An arginine on one of the target's helices lay in the middle of the site, where the starting binder met it with backbone, nonpolar side chains and an aspartate. The target was a DUF3445 domain-containing protein from Pseudomonadota, and the binder a 63-residue minibinder. All structures and binding effects here are model predictions, not experimental findings.

Target sequence: MHAHICTVVEILHKALPDDLRATNPLPGMRPLADDQWLRVDDAYPAQMSYRRKLLRRRRDEVLWQSDVALEAIAELSDRVCEKLPSLGFSITSGAIVCPDGEAIERDADGPLAVLGQSIQEDICILQKDGDEHLLSAALLCFPASWTLAEKAGRPLSVIHAPVQGYTVDIAKRVQRMFNAVRPEQPLWRNNMLGYTDPDLFQPRAENDPARQADPVDVAPFVRAERQCILRLPKSDALVFTIHSYVVRAE

Starting binder: MKPNLETLMKYAAYVPEEDDEAFSRLFNIYVAEKDVEEELEKNPKLKKFYEKFKEWLKEEDKK

A model of the two together, with the target as the first chain:
């Protein structure tokens, strides 16, 4: 019996948001309005169905946390729950009722797993250890060609492999930017890559030949990420959120 | 090179530890699109750092 997945998982947005399509040569980080780090869009039902399935069937591949992140996770959960009603959720002490009609029991699982069943965004929590921010927790249902097992507990400079030509100088720039992020001014950026496989769940090892993304102008699908960076005021943790989009290339 | 957020991020690799706070303030001034000259007049330590940044830009232009 072969354990191959023969079906292509295809969950598409109708279009990329204008701010992701506008300009690719942006200088990097932009100011983000505080209300804009979570979104509910046309792919919410299909993406959330897939994320809940991944959390049931492949939990260790999509969810990791260390004990040092417990306070940050709780703080993040509170911040998310404060925002969710404005996005069409109903929040009680016992449940989060999502815009697709699903009710997620808040006490049935840890807070990060509850968030993973509720919001479209992937989450990385980073905490300062000496001169670097280290990954201390992650919910990554939609990794673009990397695996959680390779990145858990490592500096973000190592796990943020999307930066091509990552040098000592670039790592210093990134850490200095992370140190500069303040609770009152979240930031965002976008990423855009071409893929032959539209599957949102692509946990590929660093040495996997299939890991390489295609140039956007030749691939049948475009995968974009809206990446937000937040500073949590109580725990001082840095939170990286990723909203993933896949559209058919024209 | 002109002083802006992009060139500040290039300089970021060379900022000494003692200037971390000044770097963070200037970074946030650019991100929030505040008036740089007004902010420099309010903060002498920041102005001193900004002059170091401008000097670095001049030296990079010679390369």
């Amino acid at each position: 019996m072969h354990a191959h997945i023969c079906t292509v998982v295809e969950i598409l947005h109708k279009a990329l948001p204008d701010d992701l399509r506008a300009t690719n040569p942006l200088p990097g980080m932009r100011p983000l309005a505080d209300d804009q780090w979570l979104r509910v869009d046309d792919a919410y039902p299909a993406q959330m169905s897939y994320r809940r399935k991944l959390l049931r069937r492949r939990r260790d591949e999509v969810l990791w946390q260390s004990d040092v992140a417990l306070e940050a996770i709780a703080e993040l959960s509170d911040r998310v729950c404060e925002k969710l009603p404005s996005l069409g959720f109903s929040i009680t002490s016992g449940a989060i009722v999502c815009p697709d009609g699903e009710a997620i029991e808040r006490d049935a699982d840890g807070p990060l797993a509850v968030l993973g069943q509720s919001i479209q965004e992937d989450i990385c929590i980073l905490q300062k250890d000496g001169d670097e921010h280290l990954l201390s927790a992650a919910l990554l249902c939609f990794p673009a060609s990397w695996t959680l097992a390779e990145k858990a507990g490592r500096p973000l400079s190592v796990i943020h492999a999307p930066v091509q030509g990552y040098t000592v100088d670039i790592a210093k720039r990134v850490q200095r930017m992370f140190n500069a992020v303040r609770p009152e001014q979240p930031l965002w950026r976008n990423n855009m890559l071409g893929y032959t496989d539209p599957d949102l769940f692509q946990p590929r090892a660093e040495n996997d030949p299939a890991r390489q993304a295609d140039p956007v102008d030749v691939a049948p699908f475009v995968r974009a990420e809206r990446q937000c960076i937040l500073r949590l005021p109580k725990s001082d943790a840095l939170v990286f959120t990723i909203h993933s989009y896949v559209v058919r290339a024209e | 090179m002109k002083p802006n957020l992009e060139t500040l991020m290039k300089y970021a690799a060379y900022v000494p530890e003692e200037d971390d706070e000044a770097f963070s303030r200037l970074f946030n001034i650019y991100v929030a699109e505040k008036d740089v000259e007004e902010e420099l007049e309010k903060n002498p330590k920041l102005k001193k750092f900004y002059e170091k940044f401008k000097e670095w830009l001049k030296e990079e232009d010679k390369k």

The binder's first helix ran past the target's Asp169 and Arg173, and the following loop met that arginine, Arg176. The second helix continued over the target's Met177 and Ala180 toward Arg182 and Leu187.

## Step 1: Phe23Tyr

Phe23Tyr was modeled first and appeared to impair binding. The binder's Phe23 had rested against the target's Arg176 and Ala180. Tyrosine kept only Arg176, and the binder's Met9 lost touch with Arg173. The added hydroxyl may have fitted poorly beside a small nonpolar residue.

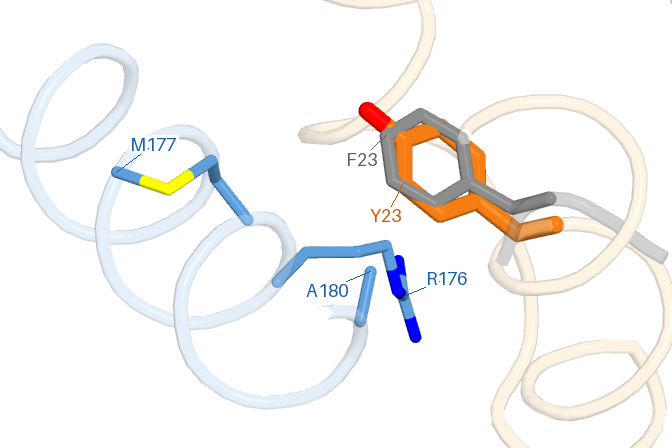
Phe23Tyr near the target's Arg176, Met177 and Ala180, with the old side chain gray, the new one orange and target residues blue. Throughout, dashed lines are the polar contacts of just the one model drawn; only those that persist from model to model count as bonds in the text.

## Step 2: Ala13Gly/Phe27Tyr

With Ala13Gly/Phe27Tyr, predicted binding dropped sharply. The binder's Ala13 had touched the target's Asp169, and Phe27 had covered Met177, Ala180 and Leu187, but the variant could not be placed reliably. Glycine could have loosened the helix, or the hydroxyl could have been costly on a greasy patch.

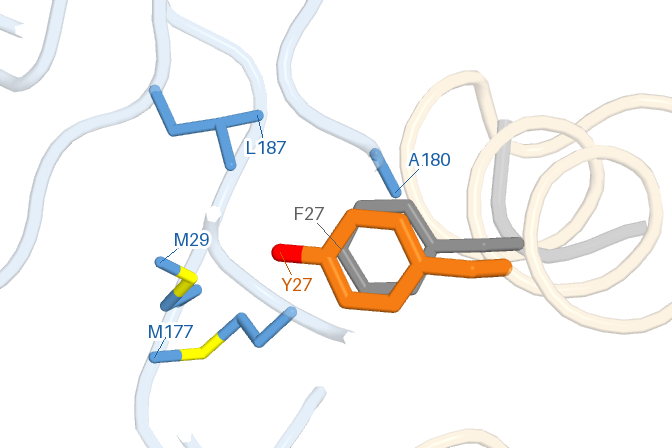
Phe27Tyr with the target's Met29, Met177, Ala180 and Leu187.

## Step 3: Ala32Asp

When Ala32Asp went in, predicted affinity rose. Alanine had made no steady contact, whereas aspartate formed a salt bridge with the target's Arg182. That arginine gave up the binder's Glu21 and gained a hydrogen bond from Asn28, apparently a more favorable arrangement. This variant became the running best.

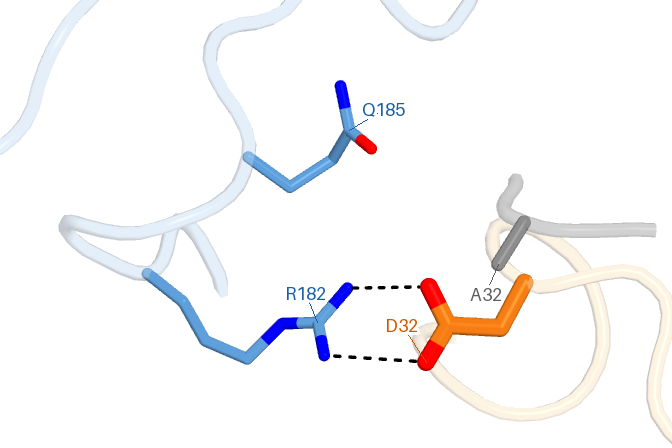
Ala32Asp with the target's Arg182 and Gln185.

## Step 4: Glu17Asn/Val31Ile

Once Glu17Asn/Val31Ile was made, the modeled interaction strengthened. The binder's Glu17 had sat near the target's like-charged Asp131, while neutral asparagine only grazed Asp131 and Arg176. Valine had touched the target's Pro31, and the larger isoleucine reached Leu187 as well. Less repulsion or fuller packing could explain the gain, and both substitutions were carried forward.

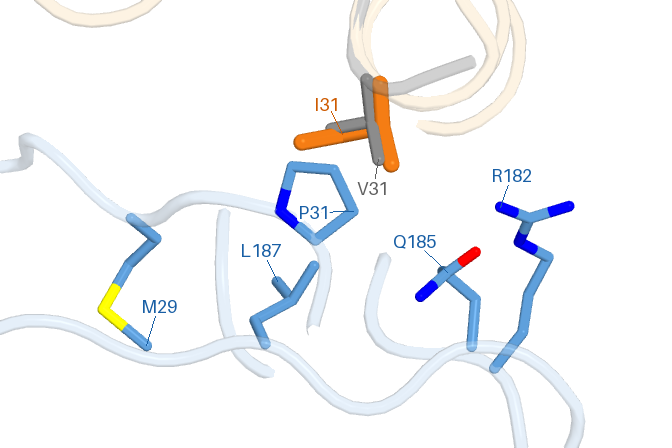
Val31Ile with the target's Pro31, Gln185 and Leu187.

## Step 5: Ser24His/Asp32Gln

For Ser24His/Asp32Gln, the predicted direction was steeply downward. Histidine kept serine's contact with the target's Ala180 and added Asn179. Glutamine lay against Gln185 instead of pairing with Arg182, and the binder's Asn28 lost its hydrogen bond to that arginine. Losing those links was a plausible cause, though histidine's bulk may have contributed.

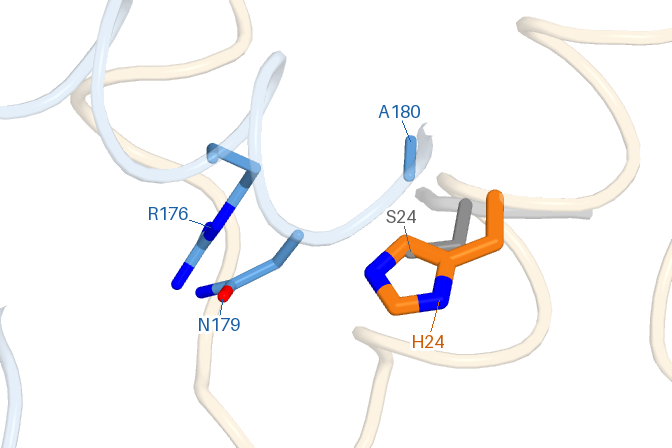
Ser24His with the target's Arg176, Asn179 and Ala180.

## Step 6: Phe27Leu

Phe27Leu appeared in the model to impair binding severely. Phenylalanine had spanned the target's Met177, Ala180 and Leu187, but leucine reached only Met177. Being hydrophobic was apparently insufficient without the breadth of the ring.

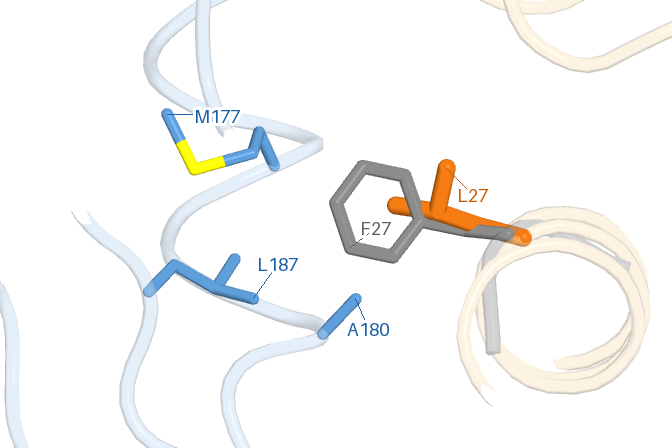
Phe27Leu with the target's Met177, Ala180 and Leu187.

## Step 7: Tyr14Glu/Ile31Pro

Tyr14Glu/Ile31Pro came next, and computed binding fell heavily. No dependable binding mode emerged. Glutamate put a negative charge where the binder's Tyr14 had hydrogen-bonded to the target's Asp169. Proline, a helix breaker, replaced the isoleucine that had met the target's Pro31 and Leu187. Either could have been responsible.

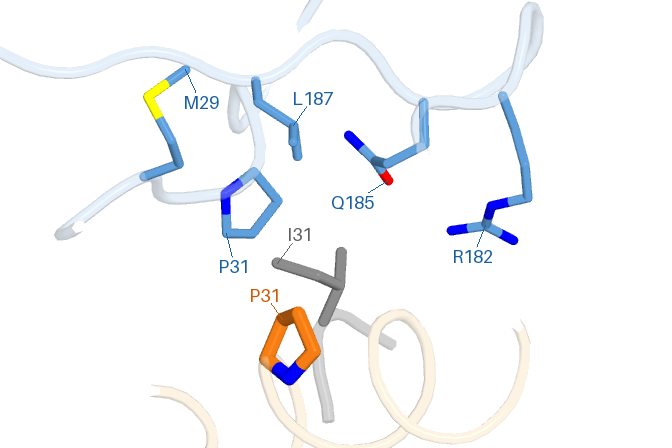
Ile31Pro, laid onto the earlier design's pose, with the target's Pro31, Gln185 and Leu187.

## Step 8: Lys10Gln/Asp20Glu

With Lys10Gln/Asp20Glu in the binder, predicted affinity held about level. Lys10 had just brushed the target's Arg173, and glutamine made a backbone hydrogen bond to it. Glu20 retained aspartate's salt bridge to Arg176 and hydrogen bond to Asn179, while nestling against both. The extra contacts brought no evident benefit, and the running best stood.

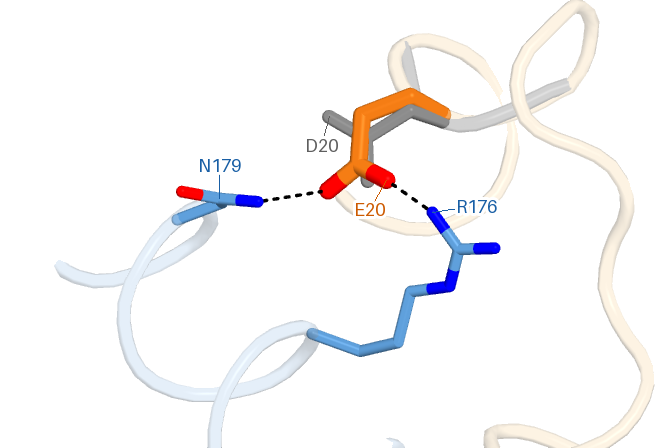
Asp20Glu with the target's Arg176 and Asn179.

## Step 9: Phe27Ala

Once Phe27Ala was made, the predicted interaction was badly undermined. Alanine made no lasting contact with the target, leaving the Met177, Ala180 and Leu187 patch without its ring. As with leucine, the smaller side chain seemed unable to fill the space.

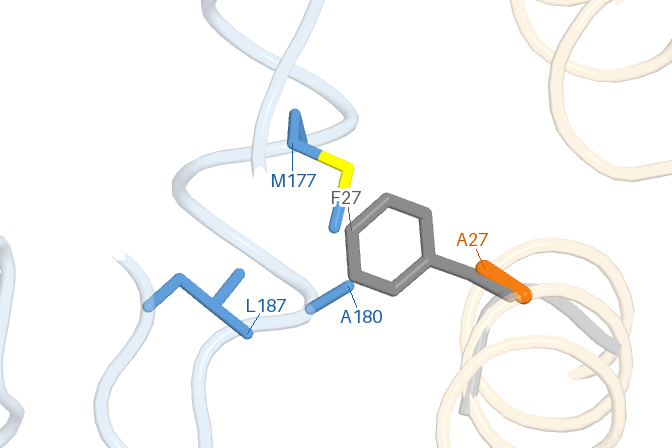
Phe27Ala with the target's Met177, Ala180 and Leu187.

## Step 10: Val15Phe

Val15Phe moved predicted binding upward. Like valine, this loop phenylalanine lay against the target's Arg176 and hydrogen-bonded to it through the backbone. The binder's Lys10 gained a backbone hydrogen bond to Arg173, while Ala12 stopped leaning on Arg176. An aromatic face can pair well with arginine, although the contacts did not establish that as the reason. The variant became the running best.

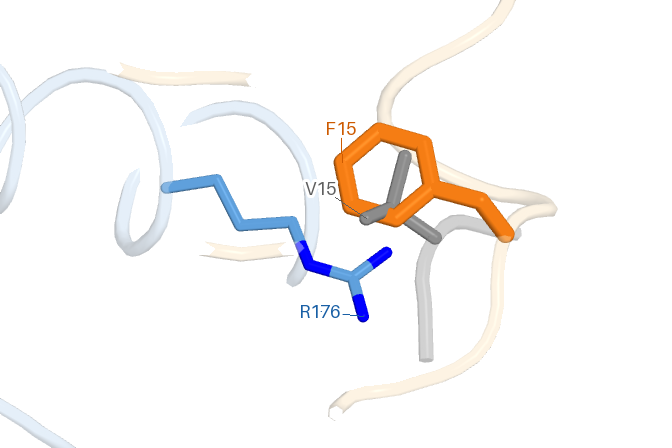
Val15Phe with the target's Arg176.

## Step 11: Asp32Asn

Modeling Asp32Asn suggested a large loss of binding. Asparagine has nearly aspartate's shape but lacks the charge that had paired with the target's Arg182, and the complex became uncertain. That pointed to charge, but only partly explained the result, since the starting design had managed with alanine here.

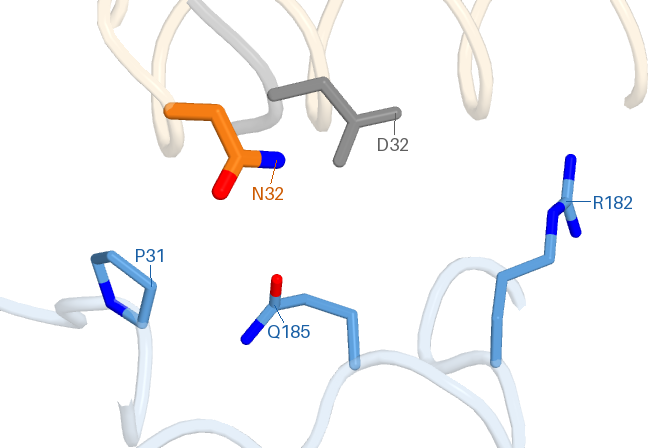
Asp32Asn with the target's Pro31, Arg182 and Gln185.

## Step 12: Phe15Asn

Phe15Asn was tried, and binding dropped steeply in the model. Asparagine kept the backbone bond to the target's Arg176 and added hydrogen bonds to Arg176 and Lys172, but lost the ring's packing. The binder also lost Lys10's bond to Arg173, Asn17's bond to Arg176 and Tyr14's packing against Asp169. Nonpolar bulk seemed more valuable here than extra hydrogen bonds.

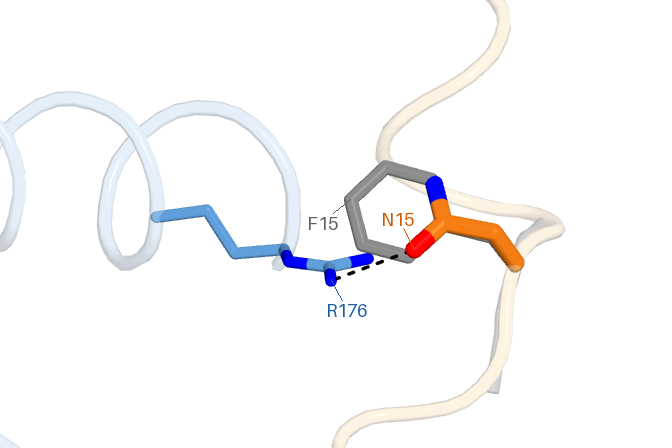
Phe15Asn with the target's Arg176.

## Step 13: Asp20Glu/Ser24Thr

When Asp20Glu/Ser24Thr was introduced, expected affinity fell. Glutamate kept the salt bridge to the target's Arg176, pressed against it and hydrogen-bonded to Asn179. Threonine touched Ala180 as serine had, while the binder's Met9 lost the target's Pro27. Glu20's earlier tolerance cast suspicion on threonine, whose branched side chain suits helices poorly, but neither substitution was tested alone.

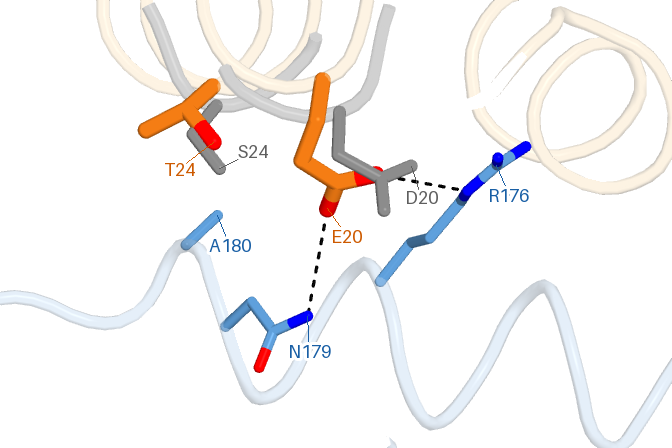
Asp20Glu/Ser24Thr with the target's Arg176, Asn179 and Ala180.

## Step 14: Asp32Tyr

Asp32Tyr greatly weakened the modeled interaction. A bulky neutral ring replaced the carboxylate that had held the target's Arg182, and no credible docking remained. Lost charge and crowding could both have mattered.

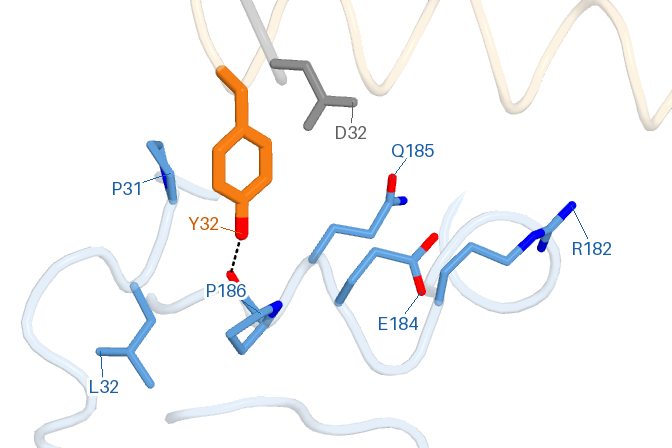
Asp32Tyr with the target's Pro31, Arg182, Glu184 and Gln185.

## Step 15: Asp20Trp

Asp20Trp sent predicted binding far downward. Tryptophan could not replace aspartate's salt bridge to the target's Arg176, and the binder's placement became unreliable. Unlike position 15, this approach to the arginine seemed to need an acid.

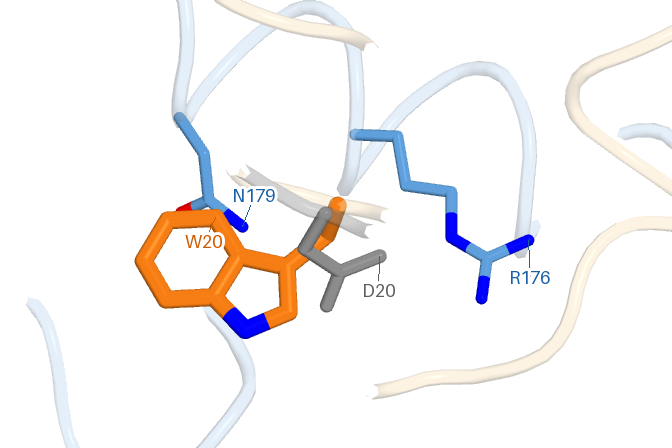
Asp20Trp, laid onto the earlier design's pose, with the target's Arg176 and Asn179.

## Step 16: Ile31Gln

Ile31Gln appeared to damage modeled binding severely. The binder's isoleucine had nestled among the target's Pro31, Gln185 and Leu187, and with glutamine no convincing complex was found. A polar amide was probably ill suited to this largely nonpolar spot.

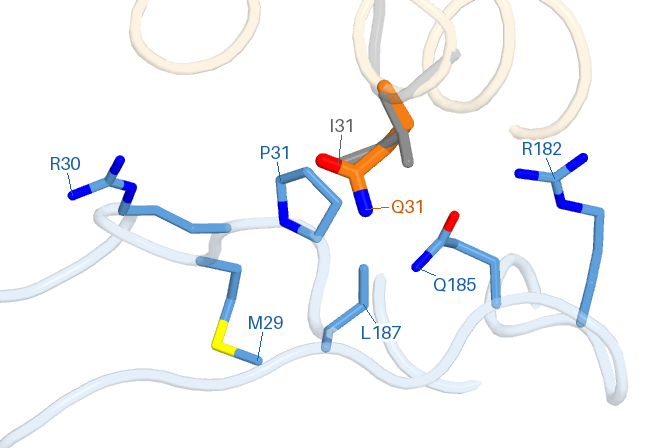
Ile31Gln, laid onto the earlier design's pose, with the target's Pro31, Gln185 and Leu187.

## Step 17: Tyr14Gln/Asp32Ile

With Tyr14Gln/Asp32Ile, computed binding plunged. The pair removed both the ring that had touched and hydrogen-bonded to the target's Asp169 and the acid facing Arg182, leaving the pose unresolved. Other replacements of Asp32 had been costly alone, so Tyr14's share could not be judged.

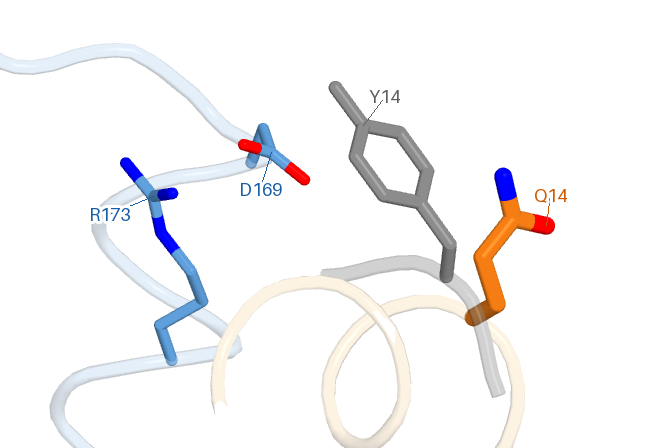
Tyr14Gln with the target's Asp169 and Arg173.

## What the target wanted

The best design overall came from step 10 and carried Val15Phe/Glu17Asn/Val31Ile/Ala32Asp. Its interface was confidently modeled, and it was predicted to bind far better than the start.

Final binder: MKPNLETLMKYAAYFPNEDDEAFSRLFNIYIDEKDVEEELEKNPKLKKFYEKFKEWLKEEDKK

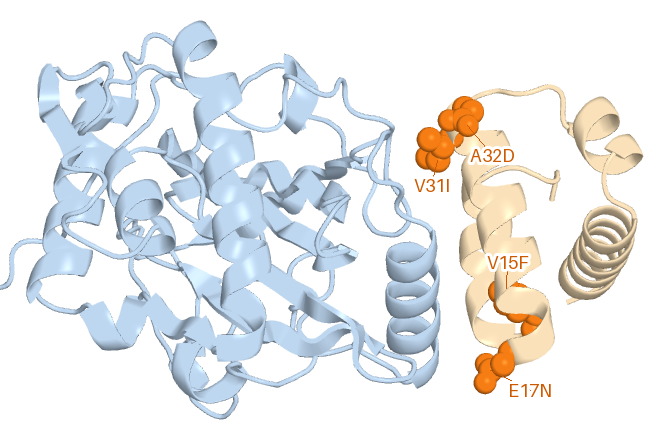
The final complex, with the target pale blue, the binder pale orange and side chains that differ from the start as orange spheres.

The predictions favored a nonpolar core, with the binder's Phe27 across the target's Met177, Ala180 and Leu187, and Ile31 against Pro31 and Leu187. Around Arg176 they favored phenylalanines at binder positions 15 and 23 and an acid at 20. Arg182 was best served by Asp32, supported by Asn28. Less certainly, since these were only changed in pairs, they favored Ala13 and Tyr14 beside Asp169, a neutral residue at 17 and a small serine at 24.

They argued against shrinking Phe27, adding a hydroxyl to Phe23, putting polar amides at 15 or 31, and replacing the acids at 20 or 32 with neutral side chains.